# Reading a nanobody interface on a Treponema hemerythrin

The starting design is a 113-residue nanobody set against a helical face of a hemerythrin family protein from Treponema. Its CDR2 loop covers a hydrophobic patch, CDR3 lies beside that patch, and framework residues add packing and salt bridges.

Target sequence: MSEIKGFEWEDSLSVGYNTIDLHHKKLLTIMGQFKDLFDLPQEEYKLKIGKILKNLSDYTYYHFEEEEKVMKEYGYPYLKEHAEIHKSFIKKIREAIVPLASGNIETGLQFYDFLGRWLVEHIAGADHDWAEYIHKEHPEAQF

Starting nanobody: QVQLQESGGGLVQAGGSLRLSCAASGNLLSLKGMGWYRQAPGKEREFVAAIYSSGFTLYADSVKGRFTISRDNAKNTVYLQMNSLKPEDTAVYYCASNGFRYWGQGTQVTVSS

Backbone model:
Amino acid sequence: MSEIKGFEWEDSLSVGYNTIDLHHKKLLTIMGQFKDLFDLPQEEYKLKIGKILKNLSDYTYYHFEEEEKVMKEYGYPYLKEHAEIHKSFIKKIREAIVPLASGNIETGLQFYDFLGRWLVEHIAGADHDWAEYIHKEHPEAQF
Amino acid sequence: QVQLQESGGGLVQAGGSLRLSCAASGNLLSLKGMGWYRQAPGKEREFVAAIYSSGFTLYADSVKGRFTISRDNAKNTVYLQMNSLKPEDTAVYYCASNGFRYWGQGTQVTVSS
């Protein structure tokens, strides 16, 4: 069995704002809980996967709303484009819950890998761009 | 610096198809994903589709099922296959990096009824 890739916090992921960095750390913690399910027997995995996916979906939705409030408060020019990506991603997570909860560990592992890669790529890219805008245009901002 | 160049736009009748290309050059290490956006005259620019390094894709509801985003890593090119085109798809189509730092100049798509 190949080793399963972890998605852990690195300081390079910081956007320079404590509240949002804490949200990103929490998302990665939930990904770690998701990862831990793949060491379980299939029967135990099936009992736990639904709750992990719901927690992930609910926290991701909350985080995206808080992030968009910050982008709006400080006038980030691409708020609309960024929010549409958030909306599309949430829809994709929510559509995956029932199939994954009734599927096997291999299917869950494939979604875990895609999700973790997306999260890290989104944080390192799009989230750094709105944060860079705020650092430049509102150097006094703290949150 | 990254340069993005769209191509493949044109005039097409409703129900037809077009394939847009976005070629990337320069310091590609700064690209974290690519997307397509469009702007019709007098309207705000709107999201169309995005593709990420993992292969993960996202679509606006208005194009889901009709448009397909893909990429060719060997050519550093992202494509938008547009099928079942409608007059409301008429717009200038832009490709952009995931963080919106780099934008192409746009390619016109016109769908006649």

All structures and binding changes here are computed predictions, unconfirmed by measurement. Residues are numbered sequentially along each chain, without an antibody numbering scheme. Each round alters the reference, meaning the best design so far.

## Polar contacts and the hydrophobic patch

Round 1 combines L28I, G33S and R101W. In the binder, Leu28 has no steady contact, Gly33's backbone hydrogen-bonds to target Glu121, and Arg101 forms salt bridges with target Asp129 and Glu132. What is the expected affinity change?

Prediction: a large decrease. No reliable binding pose emerges. Losing the salt bridges may matter, but the three effects cannot be separated.

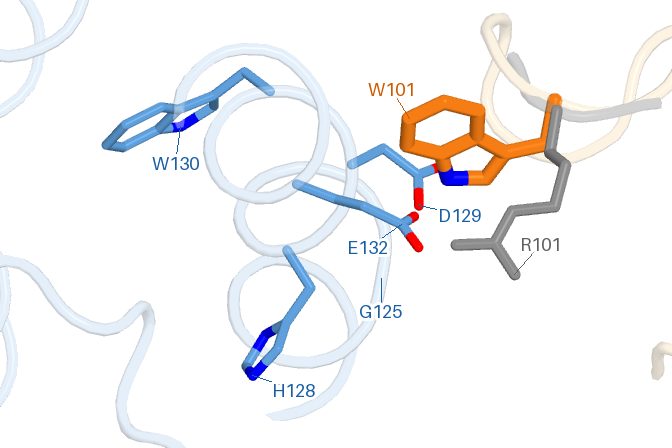
R101W is overlaid on the earlier pose near target Asp129 and Glu132, with the old side chain gray, the new one orange and target residues blue. These views use one predicted model apiece and draw its polar contacts as dashes; some don't hold up in repeat predictions, and the text doesn't count them.

Round 2 pairs S53N with R101Y. Binder Ser53 hydrogen-bonds to target Glu121 through backbone and side chain, while Arg101 holds its two salt bridges. Verdict on this pair?

Prediction: detrimental. Asn53 keeps only the backbone bond, and Tyr101 merely rests against Asp129. These losses apparently outweigh gains elsewhere, including a salt bridge from binder Glu44 to target Lys80.

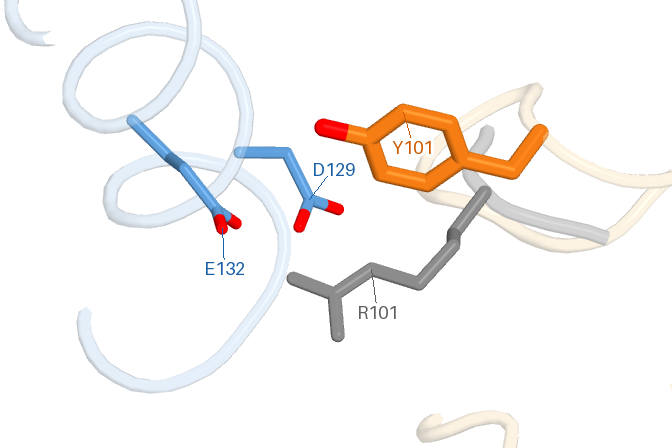
R101Y is shown with target Asp129 and Glu132.

Round 3 makes F56V and L58K in CDR2. Binder Phe56 lies against target Phe89, Lys92, Phe114 and Trp118, and Leu58 against Ser88 and Phe89. Does this strengthen, weaken or preserve binding?

Prediction: weakens it greatly, leaving no convincing pose. Shrinking one side chain and charging the other probably leaves the hydrophobic patch poorly covered.

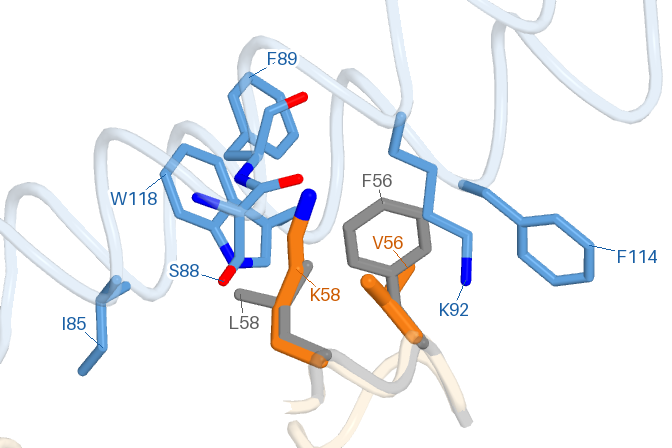
F56V and L58K are overlaid on the earlier pose near target Phe89, Phe114 and Trp118.

## CDR3 and CDR1

Round 4 joins F100P to R101W. Binder Phe100 contacts target Tyr78, Glu81, His82 and Ile85, and Arg101 still pairs with Asp129 and Glu132. Do these substitutions damage binding?

Prediction: they don't; binding improves, and this becomes the reference. Pro100 only grazes Asp129, while Trp101 hydrogen-bonds to target Tyr76 and settles against Tyr78 and Glu81. Binder Asn98 now reaches Ile85. Proline may free room for the tryptophan, which would explain the contrast with round 1, where Phe100 remains.

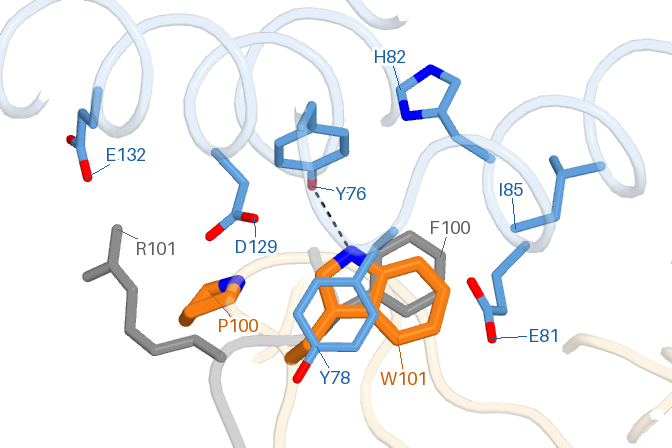
F100P and R101W are shown with target Tyr76, Tyr78, Glu81 and Ile85.

Round 5 tries L28I, G33S and N98L. Binder Leu28 makes no lasting contact, Gly33 now only brushes target Glu121, and Asn98 rests on Ile85. In which direction does binding move, if at all?

Prediction: sharply upward, and all three are carried forward. Ser33 hydrogen-bonds to Glu121, Leu98 lightly touches Ile85 and Ala126, and Ile28 has no steady partner. Binder Tyr37 gains a bond to the Glu81 backbone and Trp101 reaches Asp129, though Lys32 leaves Gly125. The serine's bond is a plausible contributor, but is not tested alone. Every substitution from round 1 is now in the reference, so context evidently matters.

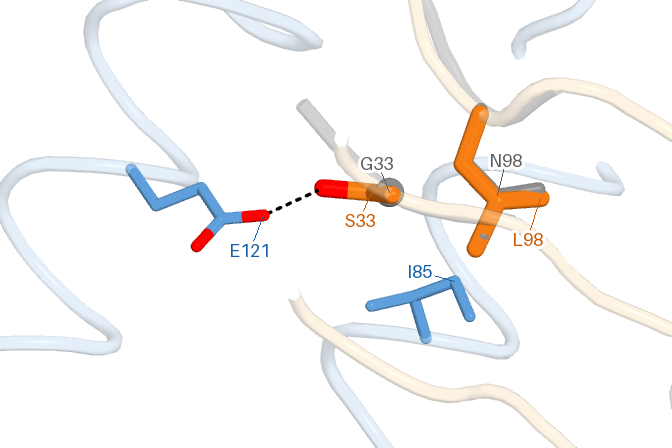
G33S and N98L are shown with target Glu121 and Ile85.

## The aromatic side chains and their neighbors

Round 6 introduces Y52F and W101G. Binder Tyr52 hydrogen-bonds to target Trp118 and lies against it and Glu121. Trp101 bonds to Tyr76 and covers Tyr78, Glu81 and Asp129. How is affinity expected to change?

Prediction: a steep decrease, with no dependable pose. A hydroxyl and an entire indole disappear together, and either loss could be responsible.

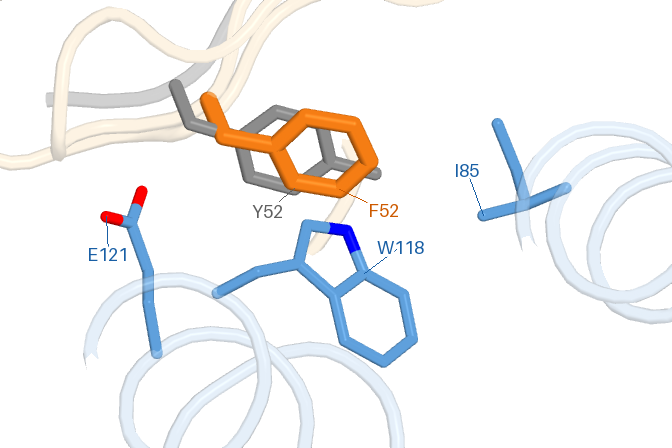
Y52F is overlaid on the earlier pose near target Trp118 and Glu121.

Round 7 combines F56Y, at the binder residue covering target Phe89, Phe114 and Trp118, with W101I, at the one beside Tyr76 and Tyr78. What is the verdict?

Prediction: strongly detrimental; the complex cannot be modelled with confidence. Isoleucine lacks the indole's breadth and hydrogen-bond donor, which may be explanation enough. The added hydroxyl at 56 cannot be judged separately.

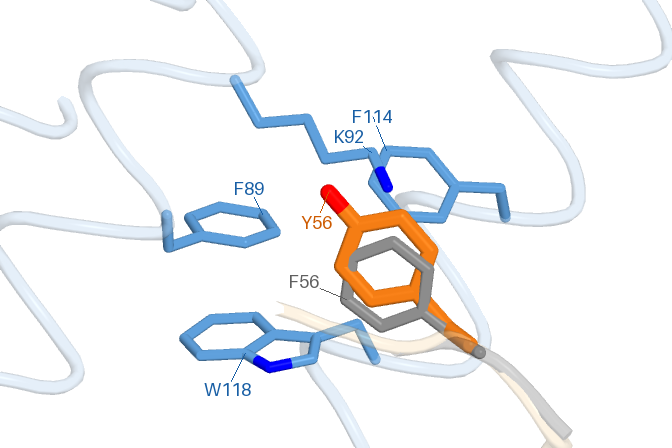
F56Y is overlaid on the earlier pose near target Phe89, Phe114 and Trp118.

Round 8 makes S33G, Y52F and P100F. Binder Ser33 bonds to target Glu121, Tyr52 bonds to Trp118, and Pro100 skims Asp129. By your best estimate, is binding strengthened, weakened or preserved?

Prediction: much weakened, with no trustworthy pose. Two hydrogen-bonding hydroxyls vanish, and the restored Phe100 may crowd Trp101.

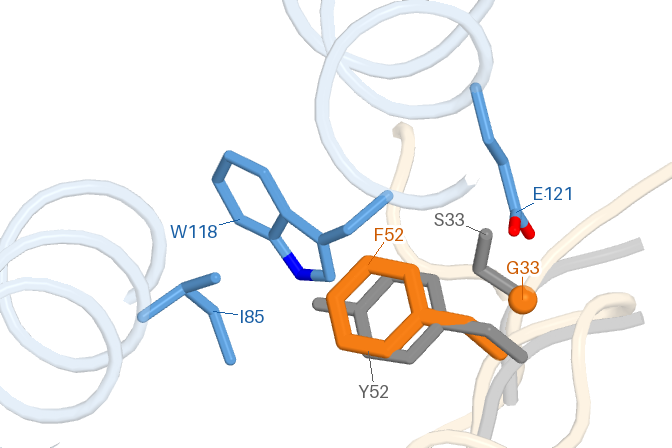
S33G and Y52F are shown with target Ile85, Trp118 and Glu121.

Round 9 pairs F56D with W101T, replacing the binder's rings on the target's Phe114 patch and beside Tyr78. Does binding suffer?

Prediction: it does, severely, and no clear pose results. Aspartate is probably costly to bury among aromatics, and threonine can cover little of the tryptophan's surface.

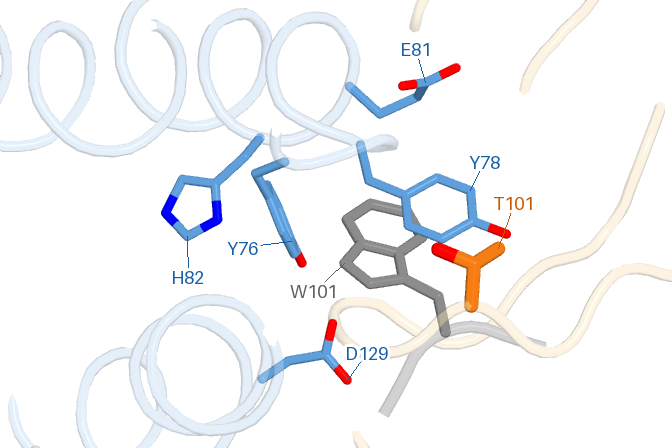
W101T is overlaid on the earlier pose near target Tyr76, Tyr78 and Glu81.

Round 10 tries F56E and L98N. Binder Phe56 sits on the aromatic patch, while Leu98 just reaches target Ile85 and Ala126. Which way does binding go?

Prediction: far downward, without a credible pose. Earlier references accommodate Asn98, so suspicion falls mainly on placing a carboxylate against the patch.

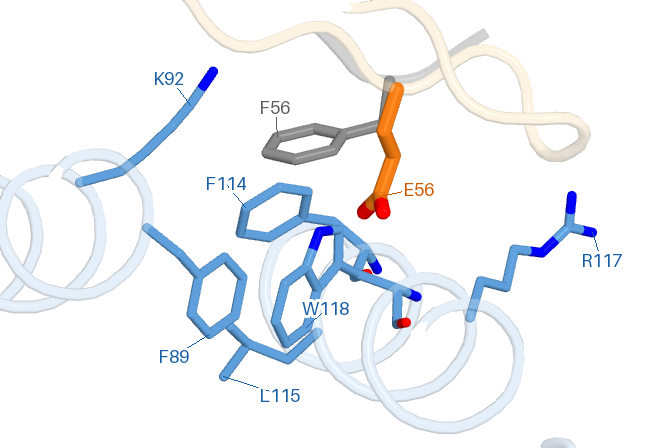
F56E is overlaid on the earlier pose near target Phe89, Phe114 and Trp118.

## The CDR1 edge and the CDR2 face

Round 11 introduces L29R and K32R. Binder Leu29 has no regular partner, and Lys32 leans on target Glu121. What change in affinity would you expect?

Prediction: none to speak of, so the reference stays. Arg29 finds no steady contact and Arg32 leans on Glu121 as lysine does, consistent with a peripheral site and a conservative swap.

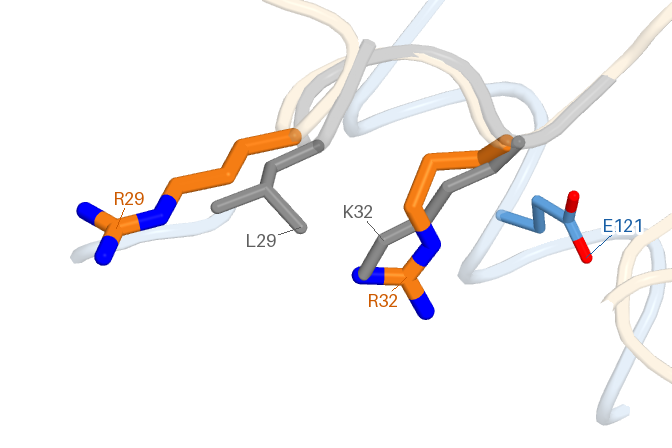
L29R and K32R are shown with target Glu121.

Round 12 combines Y52R and F56L. Binder Tyr52 and Phe56 both touch target Trp118, and Phe56 also covers Phe89 and Phe114. Your verdict?

Prediction: highly detrimental, with the pose left uncertain. Arginine might seem suited to nearby Glu121, but removing both rings probably sacrifices too much close packing.

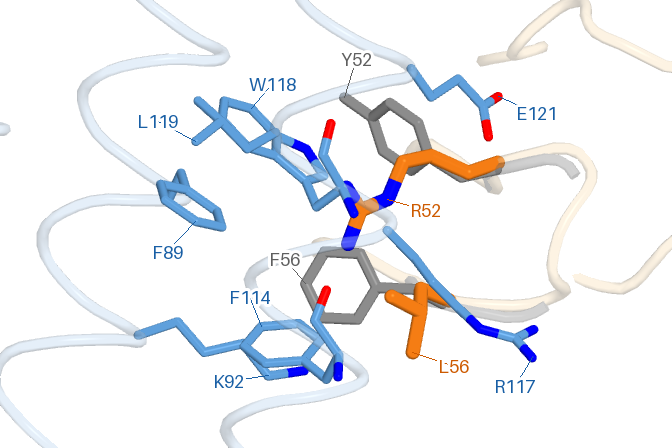
Y52R and F56L are overlaid on the earlier pose near target Phe114, Trp118 and Glu121.

Round 13 makes Y52K and P100K. Binder Tyr52 lies against target Trp118 and Glu121, and Pro100 is at the edge of Asp129. Do the lysines strengthen, weaken or preserve binding?

Prediction: they weaken it greatly, and no reliable pose is found. Nearby acids apparently cannot compensate for losing the tyrosine's fit, the proline's shape, or both.

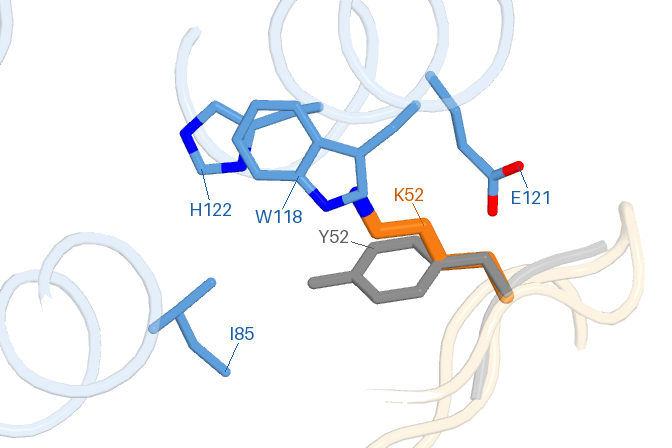
Y52K is overlaid on the earlier pose near target Trp118 and Glu121.

Round 14 pairs F56W with Y59K. Binder Phe56 contacts target Phe89, Lys92, Phe114 and Trp118, while Tyr59 scarcely meets Ser88. Is binding damaged?

Prediction: it isn't; binding improves, giving a new reference. Trp56 hydrogen-bonds to target Asp113 and rests on Phe114, and Lys59's backbone bonds to Ser88. Binder Leu58 extends onto Phe114 and Trp118, and Phe47 onto Ser88. The indole seems to add a polar anchor while leucine covers the patch, though either substitution could drive the gain.

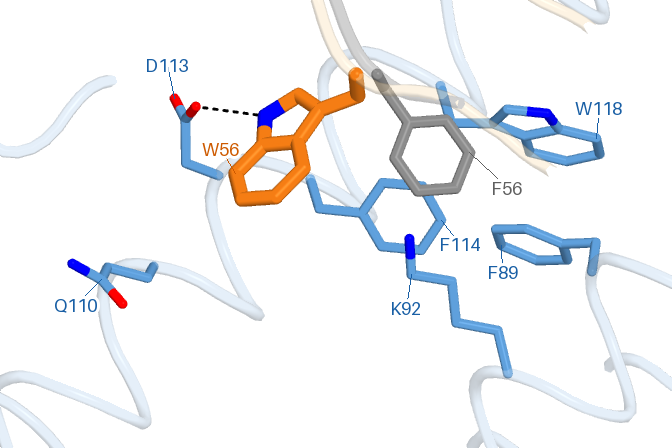
F56W is shown with target Asp113, Phe114 and Trp118.

Round 15 tries S33D and L58N. Binder Ser33 bonds to target Glu121 through backbone and side chain, and Leu58 spans Ser88, Phe89, Lys92, Phe114 and Trp118. What is the direction of any change?

Prediction: steeply downward, with no convincing pose. Aspartate would likely repel Glu121, and asparagine is a poor match for aromatic surface.

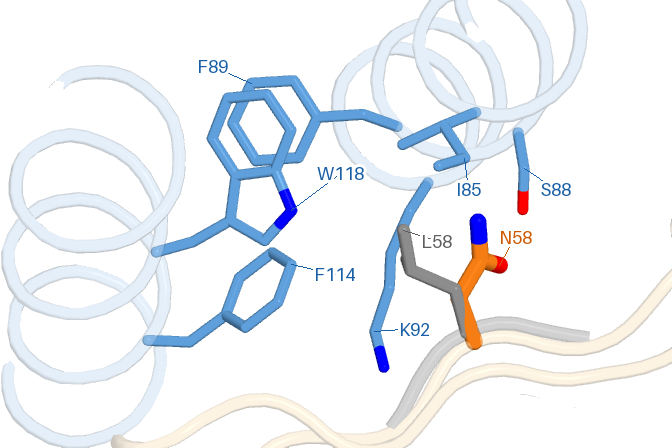
L58N is overlaid on the earlier pose near target Phe89, Phe114 and Trp118.

## What this target wants

The best design comes from round 14 and carries L28I, G33S, F56W, Y59K, N98L, F100P and R101W. Its interface is modelled confidently, and it is predicted to bind far better than the start.

Final nanobody: QVQLQESGGGLVQAGGSLRLSCAASGNILSLKSMGWYRQAPGKEREFVAAIYSSGWTLKADSVKGRFTISRDNAKNTVYLQMNSLKPEDTAVYYCASLGPWYWGQGTQVTVSS

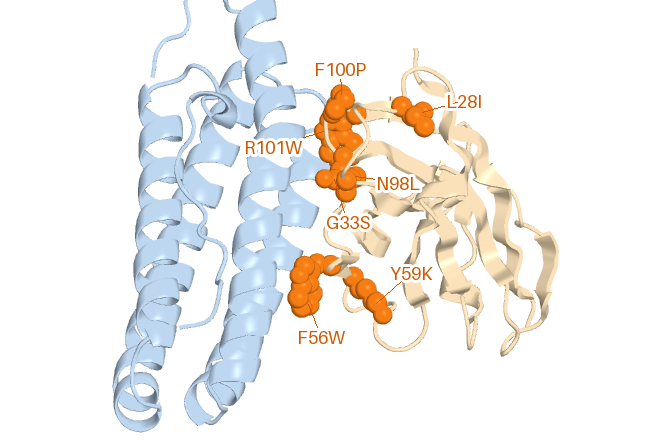
The final complex shows the target in pale blue and the binder in pale orange, with side chains that differ from the start as orange spheres.

The predictions favor covering target Phe89, Phe114 and Trp118 with binder Leu58 and a large aromatic at 56, preferably a tryptophan that reaches Asp113. They favor Tyr52 against Trp118, and small hydroxyl side chains at 33 and 53 for Glu121. In CDR3, they favor Trp101 by target Tyr76 and Tyr78, accompanied by Pro100, with Leu98 on Ile85.

The framework supplies support that these rounds leave untested. Binder Tyr37, Phe47 and Trp103 provide packing, while Glu44, Arg45, Asp61 and Lys64 pair with target Lys80, Glu81, Lys91 and Glu95, respectively.

The predictions disfavor charged or small side chains at binder 56, polar ones at 58, replacing Tyr52, shrinking Trp101, and placing an acid beside target Glu121. Since every round changes several residues, these preferences are inferred from combinations.